# Side-chain changes at the interface of a nanobody with a RelE/StbE family toxin

## The starting design

The target is a bacterial mRNA interferase toxin of the RelE/StbE family, part of a type II toxin-antitoxin system. The binder is a 116-residue nanobody, numbered sequentially along its chain. All structures and binding effects described here are computed rather than measured, and may be mistaken.

Target sequence: MTRVDLSPIKKELYKLPSFIILKLYRWIDGVEKDGIEEMRKIPGFHDEPLKGKRSGTRSIRLNRSYRAIYSEHSENDLEIICIEEVNKHEY

Starting nanobody: QVQLVESGGGLVQPGGRLRLSCAASGFTFSIKMVQWYRQSPGTERELVAAIELRYGFTDYGDSVKGRFTISRDNAKTTVYLEMNSLKPEDTATYYCSAITRSGIYWGRGTQVTVSS

The two are predicted to dock like this:
Amino acid sequence: MTRVDLSPIKKELYKLPSFIILKLYRWIDGVEKDGIEEMRKIPGFHDEPLKGKRSGTRSIRLNRSYRAIYSEHSENDLEIICIEEVNKHEY
Amino acid sequence: QVQLVESGGGLVQPGGRLRLSCAASGFTFSIKMVQWYRQSPGTERELVAAIELRYGFTDYGDSVKGRFTISRDNAKTTVYLEMNSLKPEDTATYYCSAITRSGIYWGRGTQVTVSS
């Protein structure tokens, strides 16, 4: 069973454009329904591991400007996906 | 048929209070977030308050912090905006919106007028 935890970004969530919030929730629903391994197969999200100080986390692209950074945890047969940040990145 | 209906607007004196309601009906999938916006003629819509329905997180625009409270009923089909210590600057059309996995939906708005 997989659950997504939004707690780390609660203060920033309302600063995001509504279409980014929508896209994030579509990804969240997919992760909780199909699991993180299946969601990583979707090319449009560009799910990649991060390096350096963010090592141990992964990123997805919500669009060309916005990325979400997440970590994975296991607890009592429950996989927890924590959304750590959502950042705007100018390309 | 998906519908958001705002109610509770009206004319009130400065320092008064109103409670707005945003009633959702016809949604076949969960609403993730409800936001209240307001708009005065000639201005852009301003985010007033928001509630994230999965965890209950809330946030407010700076101009209304401490005066307005957003909340939800137990069924999460109605979201409220309690407006206290109203000022003439709060005069606007207030809109609710719902973010779902299928899209972003808007109500038609309710007028709030704060005047002596």

The nanobody sits across a largely helical face of the toxin. In CDR1, Met33 rests against target Leu13, Tyr14 and Ile21, and Lys32 forms a salt bridge with target Asp29. CDR2 surrounds target Tyr14 and extends to the toxin's N-terminal segment, Val4 to Ser7. CDR3 lies along the target helix bearing Ser18, Ile21, Leu22 and Arg26. Each mutant is made from the best design so far, called the working design, and is compared with it.

## CDR2 around target Tyr14 and the N-terminal segment

The first mutant has proline in place of Tyr55, which hydrogen-bonds to the backbone of target Val4 and leans on target Leu6. Benchmarked against the working design, it ranks lower for predicted binding. Pro55 makes no lasting contact, and the backbone of binder Glu52 loses its hydrogen bond to target Tyr14, although binder Leu47 now meets that tyrosine. Proline probably lacks the reach to cover Leu6 and may also constrain the loop.

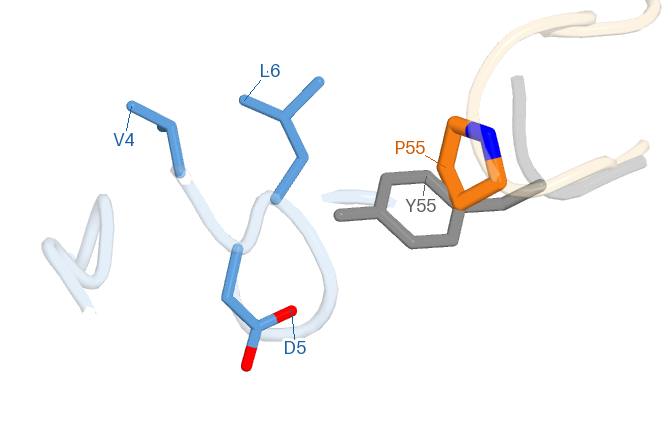
Proline in place of Tyr55 near target Val4, Asp5 and Leu6, with the old side chain gray, the new one orange and target residues blue. Throughout, dashed lines are the polar contacts of just the one model drawn; the text follows the consensus of the predictions, so the two can differ.

Lysine in place of Ala50 alters a residue that lies against target Tyr14. The change likely disfavors complex formation by a wide margin. The mutant cannot be placed reliably on the toxin, so its contacts are unknown. A long, charged side chain plausibly has no room where a methyl group meets the ring.

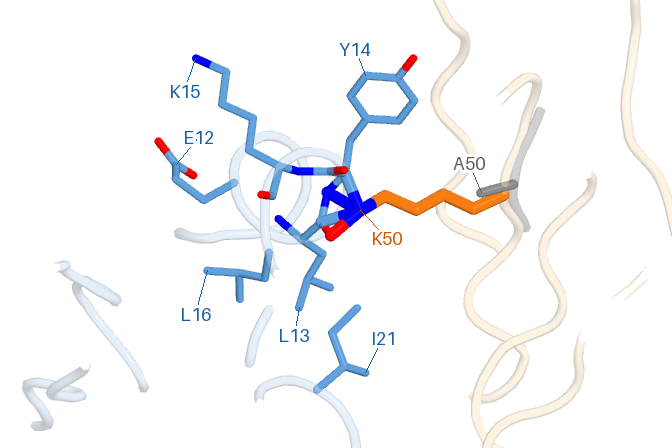
Lysine in place of Ala50, with target Leu13, Tyr14, Lys15 and Ile21.

Serine in place of Thr58 changes a residue whose backbone hydrogen-bonds to target Tyr14. This mutant is predicted to bind about as well as the working design and is not kept. Ser58 has no persistent contact, while binder Leu47 gains one with Tyr14. Neither the threonine methyl group nor that particular bond seems essential.

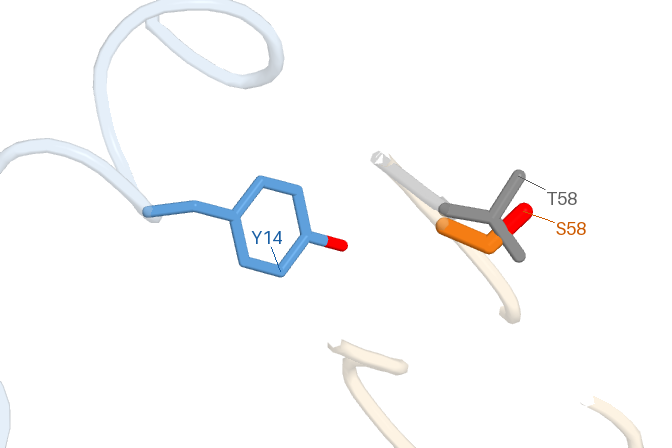
Serine in place of Thr58, with target Tyr14.

Threonine in place of Ala50 again alters the methyl group facing target Tyr14. After this change, the binder is expected to hold the toxin more loosely. Thr50 still touches Tyr14, but binder Met33 no longer does, and the backbones of binder Glu52 and Phe57 lose their hydrogen bonds to it. Together with the lysine result, this suggests that extra bulk at position 50 dislodges the tyrosine from its neighbors.

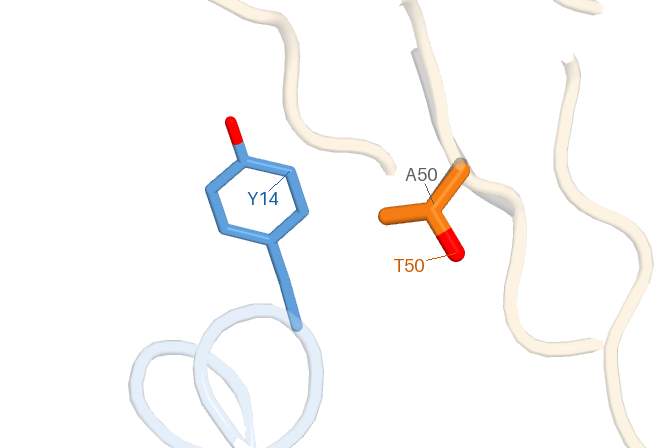
Threonine in place of Ala50, with target Tyr14.

Aspartate in place of Arg54 reverses a charge that pairs with target Glu32 but also lies near the like charge of target Arg3. Against the working design, the mutant ranks lower for predicted binding. Asp54 finds no stable partner. Elsewhere, binder Glu52 loses its backbone bond to target Tyr14 and binder Ile99 leaves target Ser18, while binder Tyr37, Leu47 and Ser102 pick up contacts. The salt bridge probably outweighs any repulsion from Arg3.

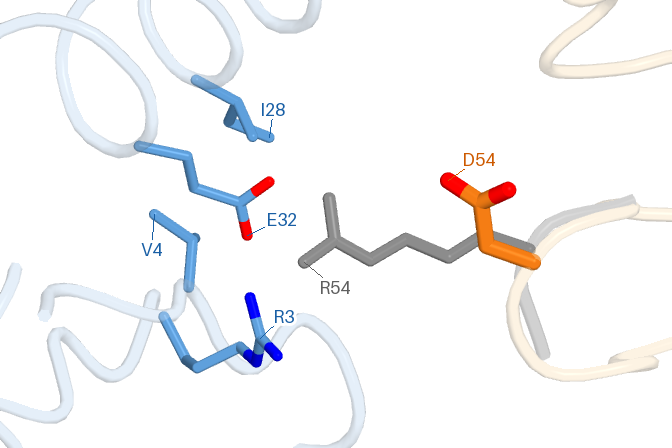
Aspartate in place of Arg54, with target Arg3, Val4, Ile28 and Glu32.

## Polar contacts from target Val4 to Asp29

One mutant combines arginine in place of Lys32 with serine in place of Arg101. Lys32 lies on target Tyr25 and pairs with target Asp29, while the backbone of Arg101 hydrogen-bonds to target Arg26. Together the changes likely leave complex formation unaffected, and neither is retained. The new residues reproduce those contacts, while at target Tyr14 binder Leu47 gains a contact and binder Glu52 loses its backbone bond. Tolerance is reasonable, since position 32 stays positive and a backbone bond needs no particular side chain.

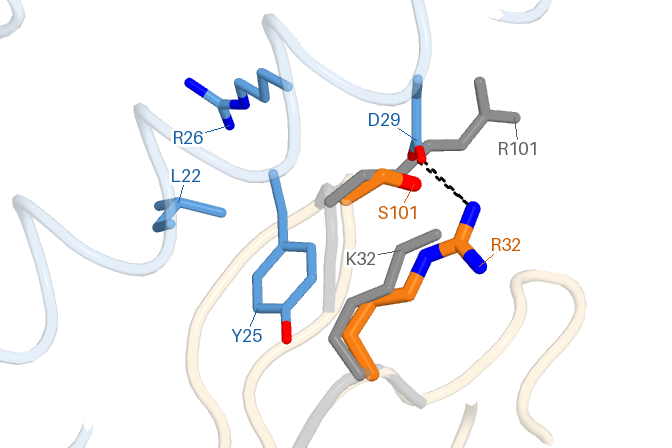
Serine in place of Arg101 and arginine in place of Lys32, with target Leu22, Tyr25, Arg26 and Asp29.

Aspartate in place of Glu52 is paired with glutamine in place of Ser102. Glu52 touches target Leu13 and Tyr25, hydrogen-bonds to Tyr25 and bonds through its backbone to target Tyr14; Ser102 only grazes target Arg26. Predicted binding is about the same, so the working design stands. Asp52 keeps only the hydrogen bond to Tyr25, and Gln102 remains peripheral. Around Tyr14, contacts from binder Leu47 and Tyr60 replace those from Met33 and the Phe57 backbone, which may offset the losses.

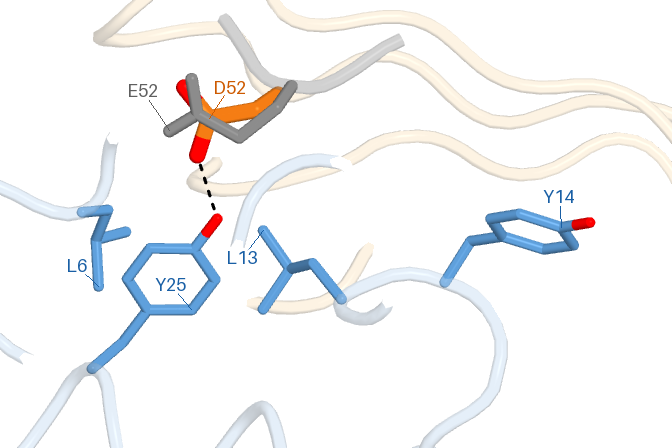
Aspartate in place of Glu52, with target Leu6, Leu13, Tyr14 and Tyr25.

Phenylalanine in place of Tyr55 removes the hydroxyl from a residue that bonds to the target Val4 backbone and covers target Leu6. The binder is then expected to hold on about as tightly as before, and the change is not adopted. Phe55 keeps the Leu6 contact, but the Val4 bond is gone, as is the backbone bond from binder Glu52 to target Tyr14. Set beside the proline mutant, this suggests that the ring matters more than the hydroxyl.

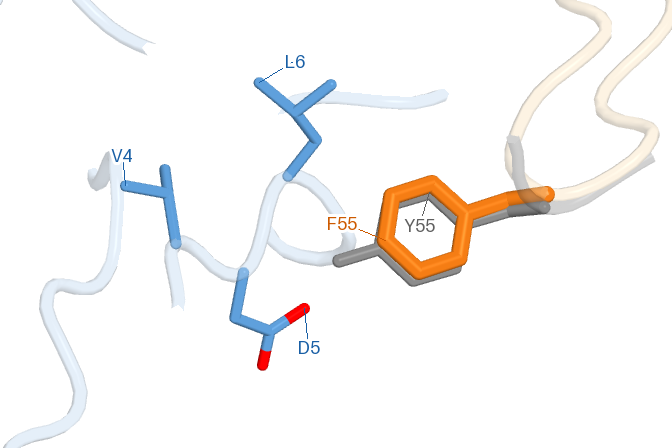
Phenylalanine in place of Tyr55, with target Val4, Asp5 and Leu6.

## The margins near target Leu22 and Tyr14

Asparagine in place of Thr100 changes a CDR3 residue that only brushes target Leu22. Benchmarked against the working design, it ranks equally for predicted binding and is set aside. Asn100 is just as marginal, consistent with a side chain that has little direct role at the interface.

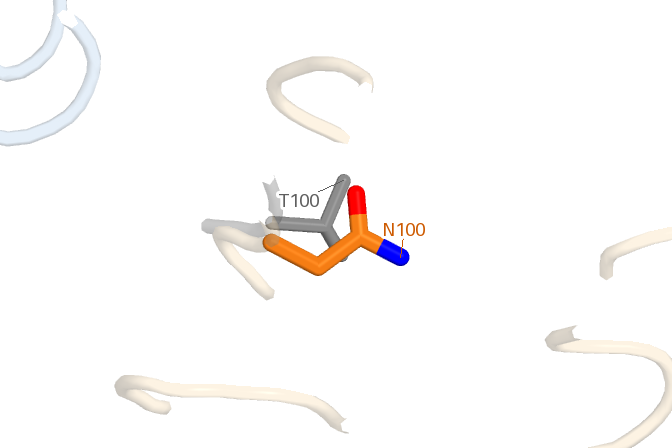
Asparagine in place of Thr100, with no target residue near enough to be drawn.

Serine in place of Thr100 alters the same glancing contact with target Leu22. This change likely favors complex formation, and the mutant becomes the working design. Ser100 also scarcely reaches Leu22, so the contacts do not explain the gain. An effect of the smaller side chain on the shape of CDR3 is possible but unproven.

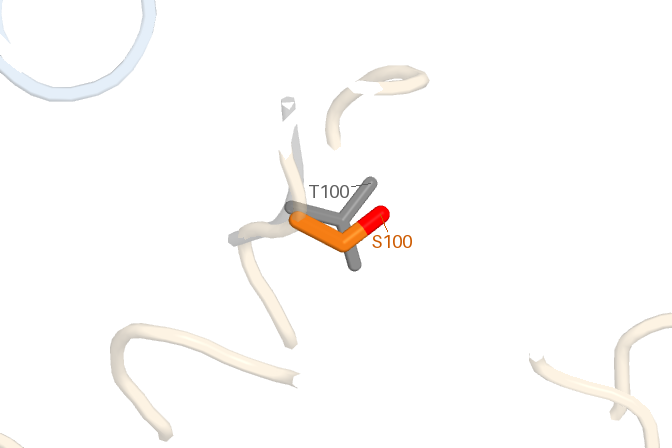
Serine in place of Thr100, with no target residue close enough to appear.

Serine in place of Asp59 removes a negative charge from a residue resting against target Tyr14. The mutant is predicted to bind about as well as the working design and is not carried forward. Ser59 preserves the contact, which apparently does not depend on charge.

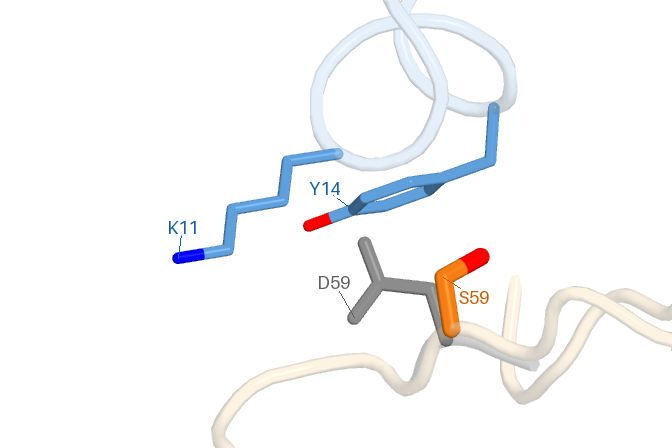
Serine in place of Asp59, with target Lys11 and Tyr14.

## The helical face and its flanks

Lysine in place of Arg54 accompanies valine in place of Ile99. Arg54 pairs with target Glu32, and Ile99 nestles against target Ser18, Ile21 and Leu22. With both changes, the binder is expected to grip the toxin more loosely. Lys54 keeps the salt bridge, while Val99 keeps Ile21 and Leu22 but loses Ser18. Reduced coverage of the helix could be responsible, as could the loss of arginine's broader hydrogen-bonding group; this mutant cannot separate them.

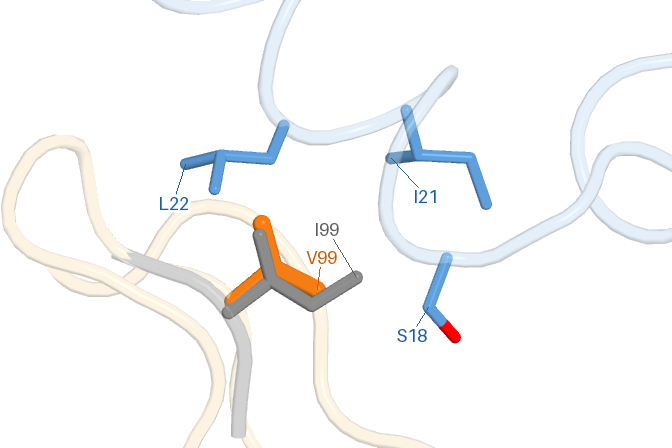
Valine in place of Ile99, with target Ser18, Ile21 and Leu22.

Tyrosine in place of Arg54 puts a neutral ring where the salt bridge to target Glu32 forms. Compared with the working design, it ranks lower for predicted binding. Tyr54 instead lies against target Arg3 and hydrogen-bonds to it, and binder Glu52 loses its packing with target Leu13 and Tyr25. The new interactions seem not to compensate for the lost charge pair and the disturbed neighbor.

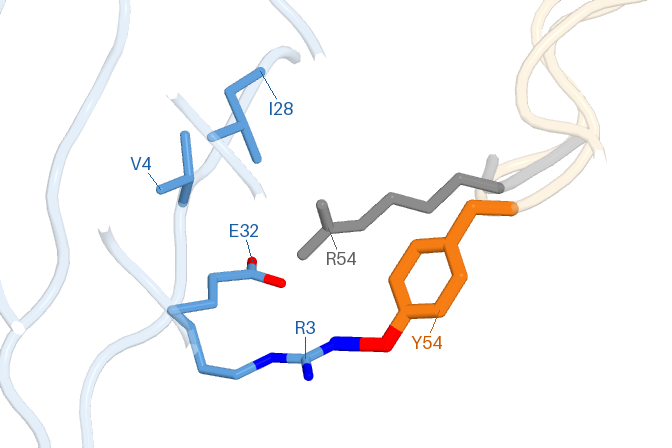
Tyrosine in place of Arg54, with target Arg3, Val4, Ile28 and Glu32.

Glutamine in place of Phe57 replaces a residue that covers target Ser7 and Lys10 and bonds through its backbone to target Tyr14. The change likely disfavors complex formation. Gln57 retains only the Lys10 contact, and binder Glu52 loses touch with target Leu13. A flexible polar chain probably covers this surface less well than a broad ring.

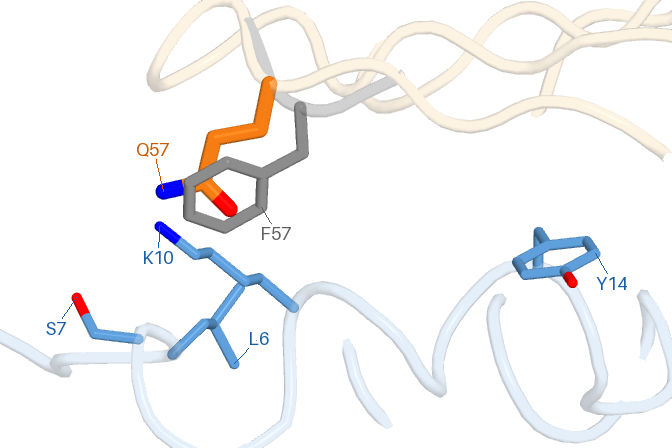
Glutamine in place of Phe57, with target Leu6, Ser7, Lys10 and Tyr14.

Leucine in place of Met33 is combined with phenylalanine in place of Glu52. Met33 contacts target Leu13, Tyr14 and Ile21, while Glu52 touches Leu13 and hydrogen-bonds to Tyr14 and target Tyr25. This mutant is predicted to bind far worse. No dependable arrangement of the complex emerges. Branching at position 33 and a bulky ring at position 52 might crowd the center of the interface, and phenylalanine cannot replace the carboxylate's bond to Tyr25, but neither change can be singled out.

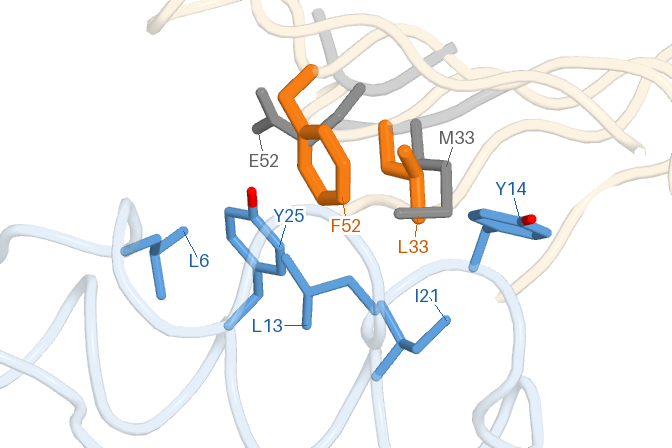
Phenylalanine in place of Glu52 and leucine in place of Met33, with target Leu13, Tyr14, Ile21 and Tyr25.

Alanine in place of Ile99 comes with leucine in place of Arg101. Ile99 covers target Ser18, Ile21 and Leu22, and the Arg101 backbone bonds to target Arg26. After these changes, the binder is expected to hold on much more loosely. Ala99 only skims Ile21. Leu101 keeps the backbone bond and settles against target Tyr25, Arg26 and Asp29, but binder Lys32 loses its salt bridge to Asp29. Both the uncovered hydrophobic patch and the broken charge pair may contribute.

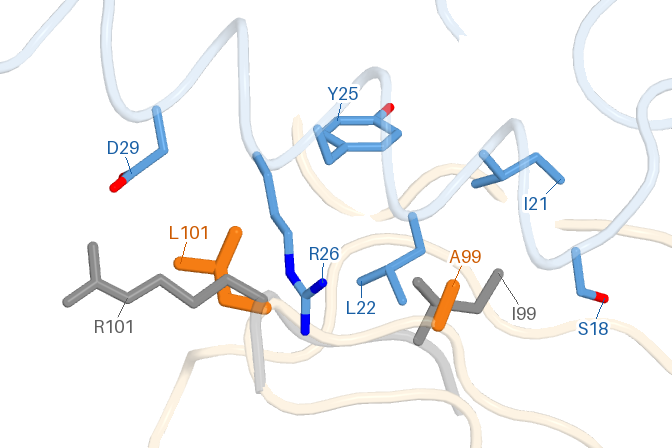
Leucine in place of Arg101 and alanine in place of Ile99, with target Ser18, Ile21, Leu22, Tyr25, Arg26 and Asp29.

Serine in place of Ile104 shortens a side chain that lies against target Ser18 and Leu22. Benchmarked against the working design, it ranks far lower for predicted binding. Ser104 makes only a faint contact with Ser18, and a new salt bridge between binder Arg101 and target Asp29 does not make up the difference. This single change suggests that nonpolar coverage of this end of the helix is important.

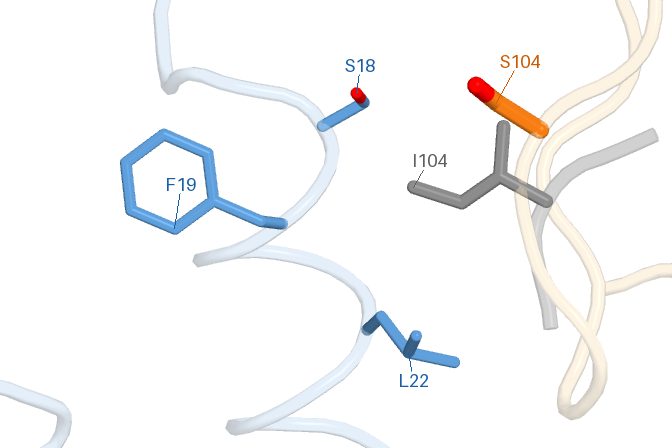
Serine in place of Ile104, with target Ser18, Phe19 and Leu22.

Tryptophan in place of Phe57 enlarges the ring of the residue that contacts target Ser7 and Lys10 and bonds through its backbone to target Tyr14. The change likely favors complex formation and joins Ser100 in the working design. Trp57 reaches target Leu6 as well as Ser7 and Lys10, although this model lacks the backbone bond and the contact between binder Glu52 and target Leu13. Given the glutamine result, this patch appears to reward a large aromatic surface.

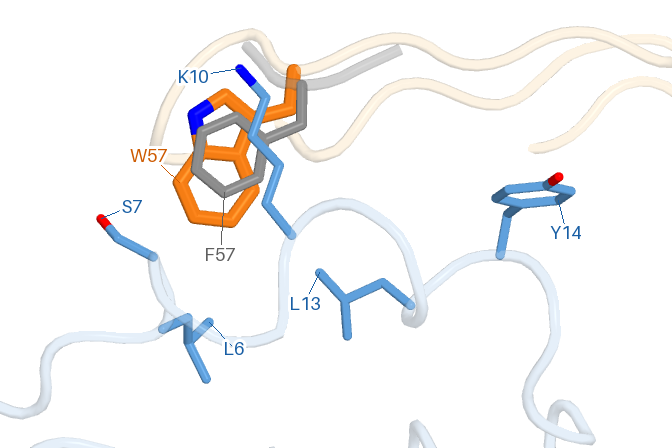
Tryptophan in place of Phe57, with target Leu6, Ser7, Lys10, Leu13 and Tyr14.

Serine in place of Arg101 is combined with aspartate in place of Gly103. The Arg101 backbone bonds to target Arg26, and Gly103 lies at the fringe of target Leu22 and Arg26. The mutant is predicted to bind better and becomes the working design. Ser101 keeps the backbone bond, fits against target Tyr25 and Arg26, and hydrogen-bonds to target Asp29; Asp103 only grazes Leu22. A closer fit and a more negative loop beside Arg26 may both help. Because Ser101 gave no gain alongside Arg32, and neither change is tested alone, the credit belongs to the pair.

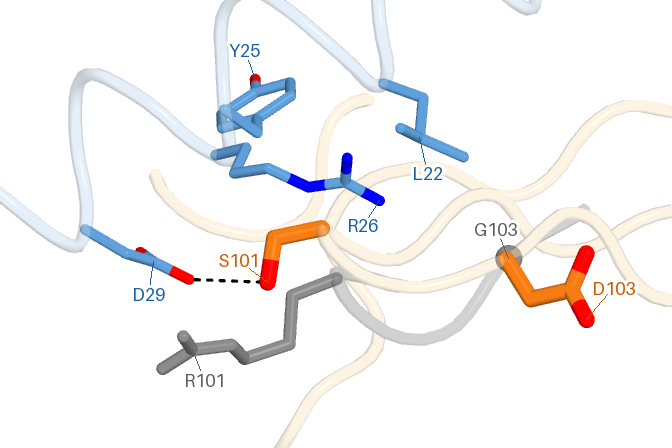
Serine in place of Arg101 and aspartate in place of Gly103, with target Leu22, Tyr25, Arg26 and Asp29.

## The resulting complex

The best design overall carries Trp57, Ser100, Ser101 and Asp103. It ranks far above the starting nanobody for predicted binding, and its interface is modelled with confidence. In this model Trp57 also reaches target Leu13, and its backbone bond to target Tyr14 is present.

Final nanobody: QVQLVESGGGLVQPGGRLRLSCAASGFTFSIKMVQWYRQSPGTERELVAAIELRYGWTDYGDSVKGRFTISRDNAKTTVYLEMNSLKPEDTATYYCSAISSSDIYWGRGTQVTVSS

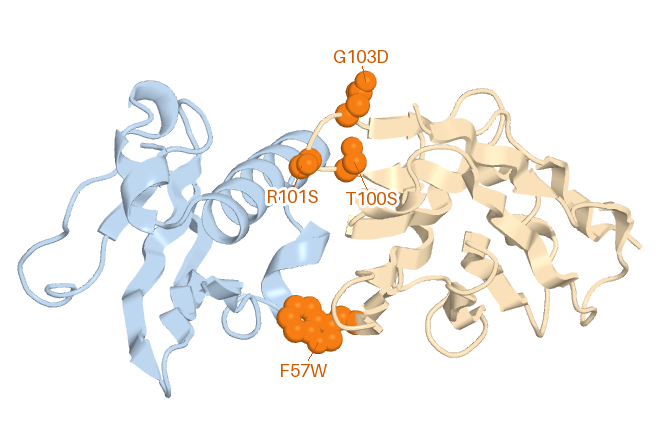
The whole final complex, with the target pale blue, the binder pale orange and side chains that differ from the start as orange spheres.

## What the target asks of a binder

The predictions favor nonpolar coverage of two regions. On the target helix bearing Ser18, Ile21 and Leu22, they favor isoleucine at binder position 104 and probably at 99, although the latter is varied only in double mutants. Along target Leu6, Ser7 and Lys10, they favor an aromatic ring at binder position 55 and a large one at 57, where tryptophan does best.

Around target Tyr14, the models prefer a side chain as small as alanine at binder position 50, with Met33 and an acidic residue at 52 alongside; the latter bonds to target Tyr25. Positive charges at binder positions 32 and 54 complement target Asp29 and Glu32, with arginine the best supported choice at 54. Near target Arg26, the predictions favor Ser101 together with Asp103, and they prefer Ser100 for reasons the contacts do not reveal. Binder positions 58 and 59 tolerate serine.

The changes predicted to be worth avoiding are added bulk at position 50, loss of the ring at 55 or 57, loss of the positive charge at 54, leucine at 33 together with phenylalanine at 52, and shortening of the CDR3 isoleucines.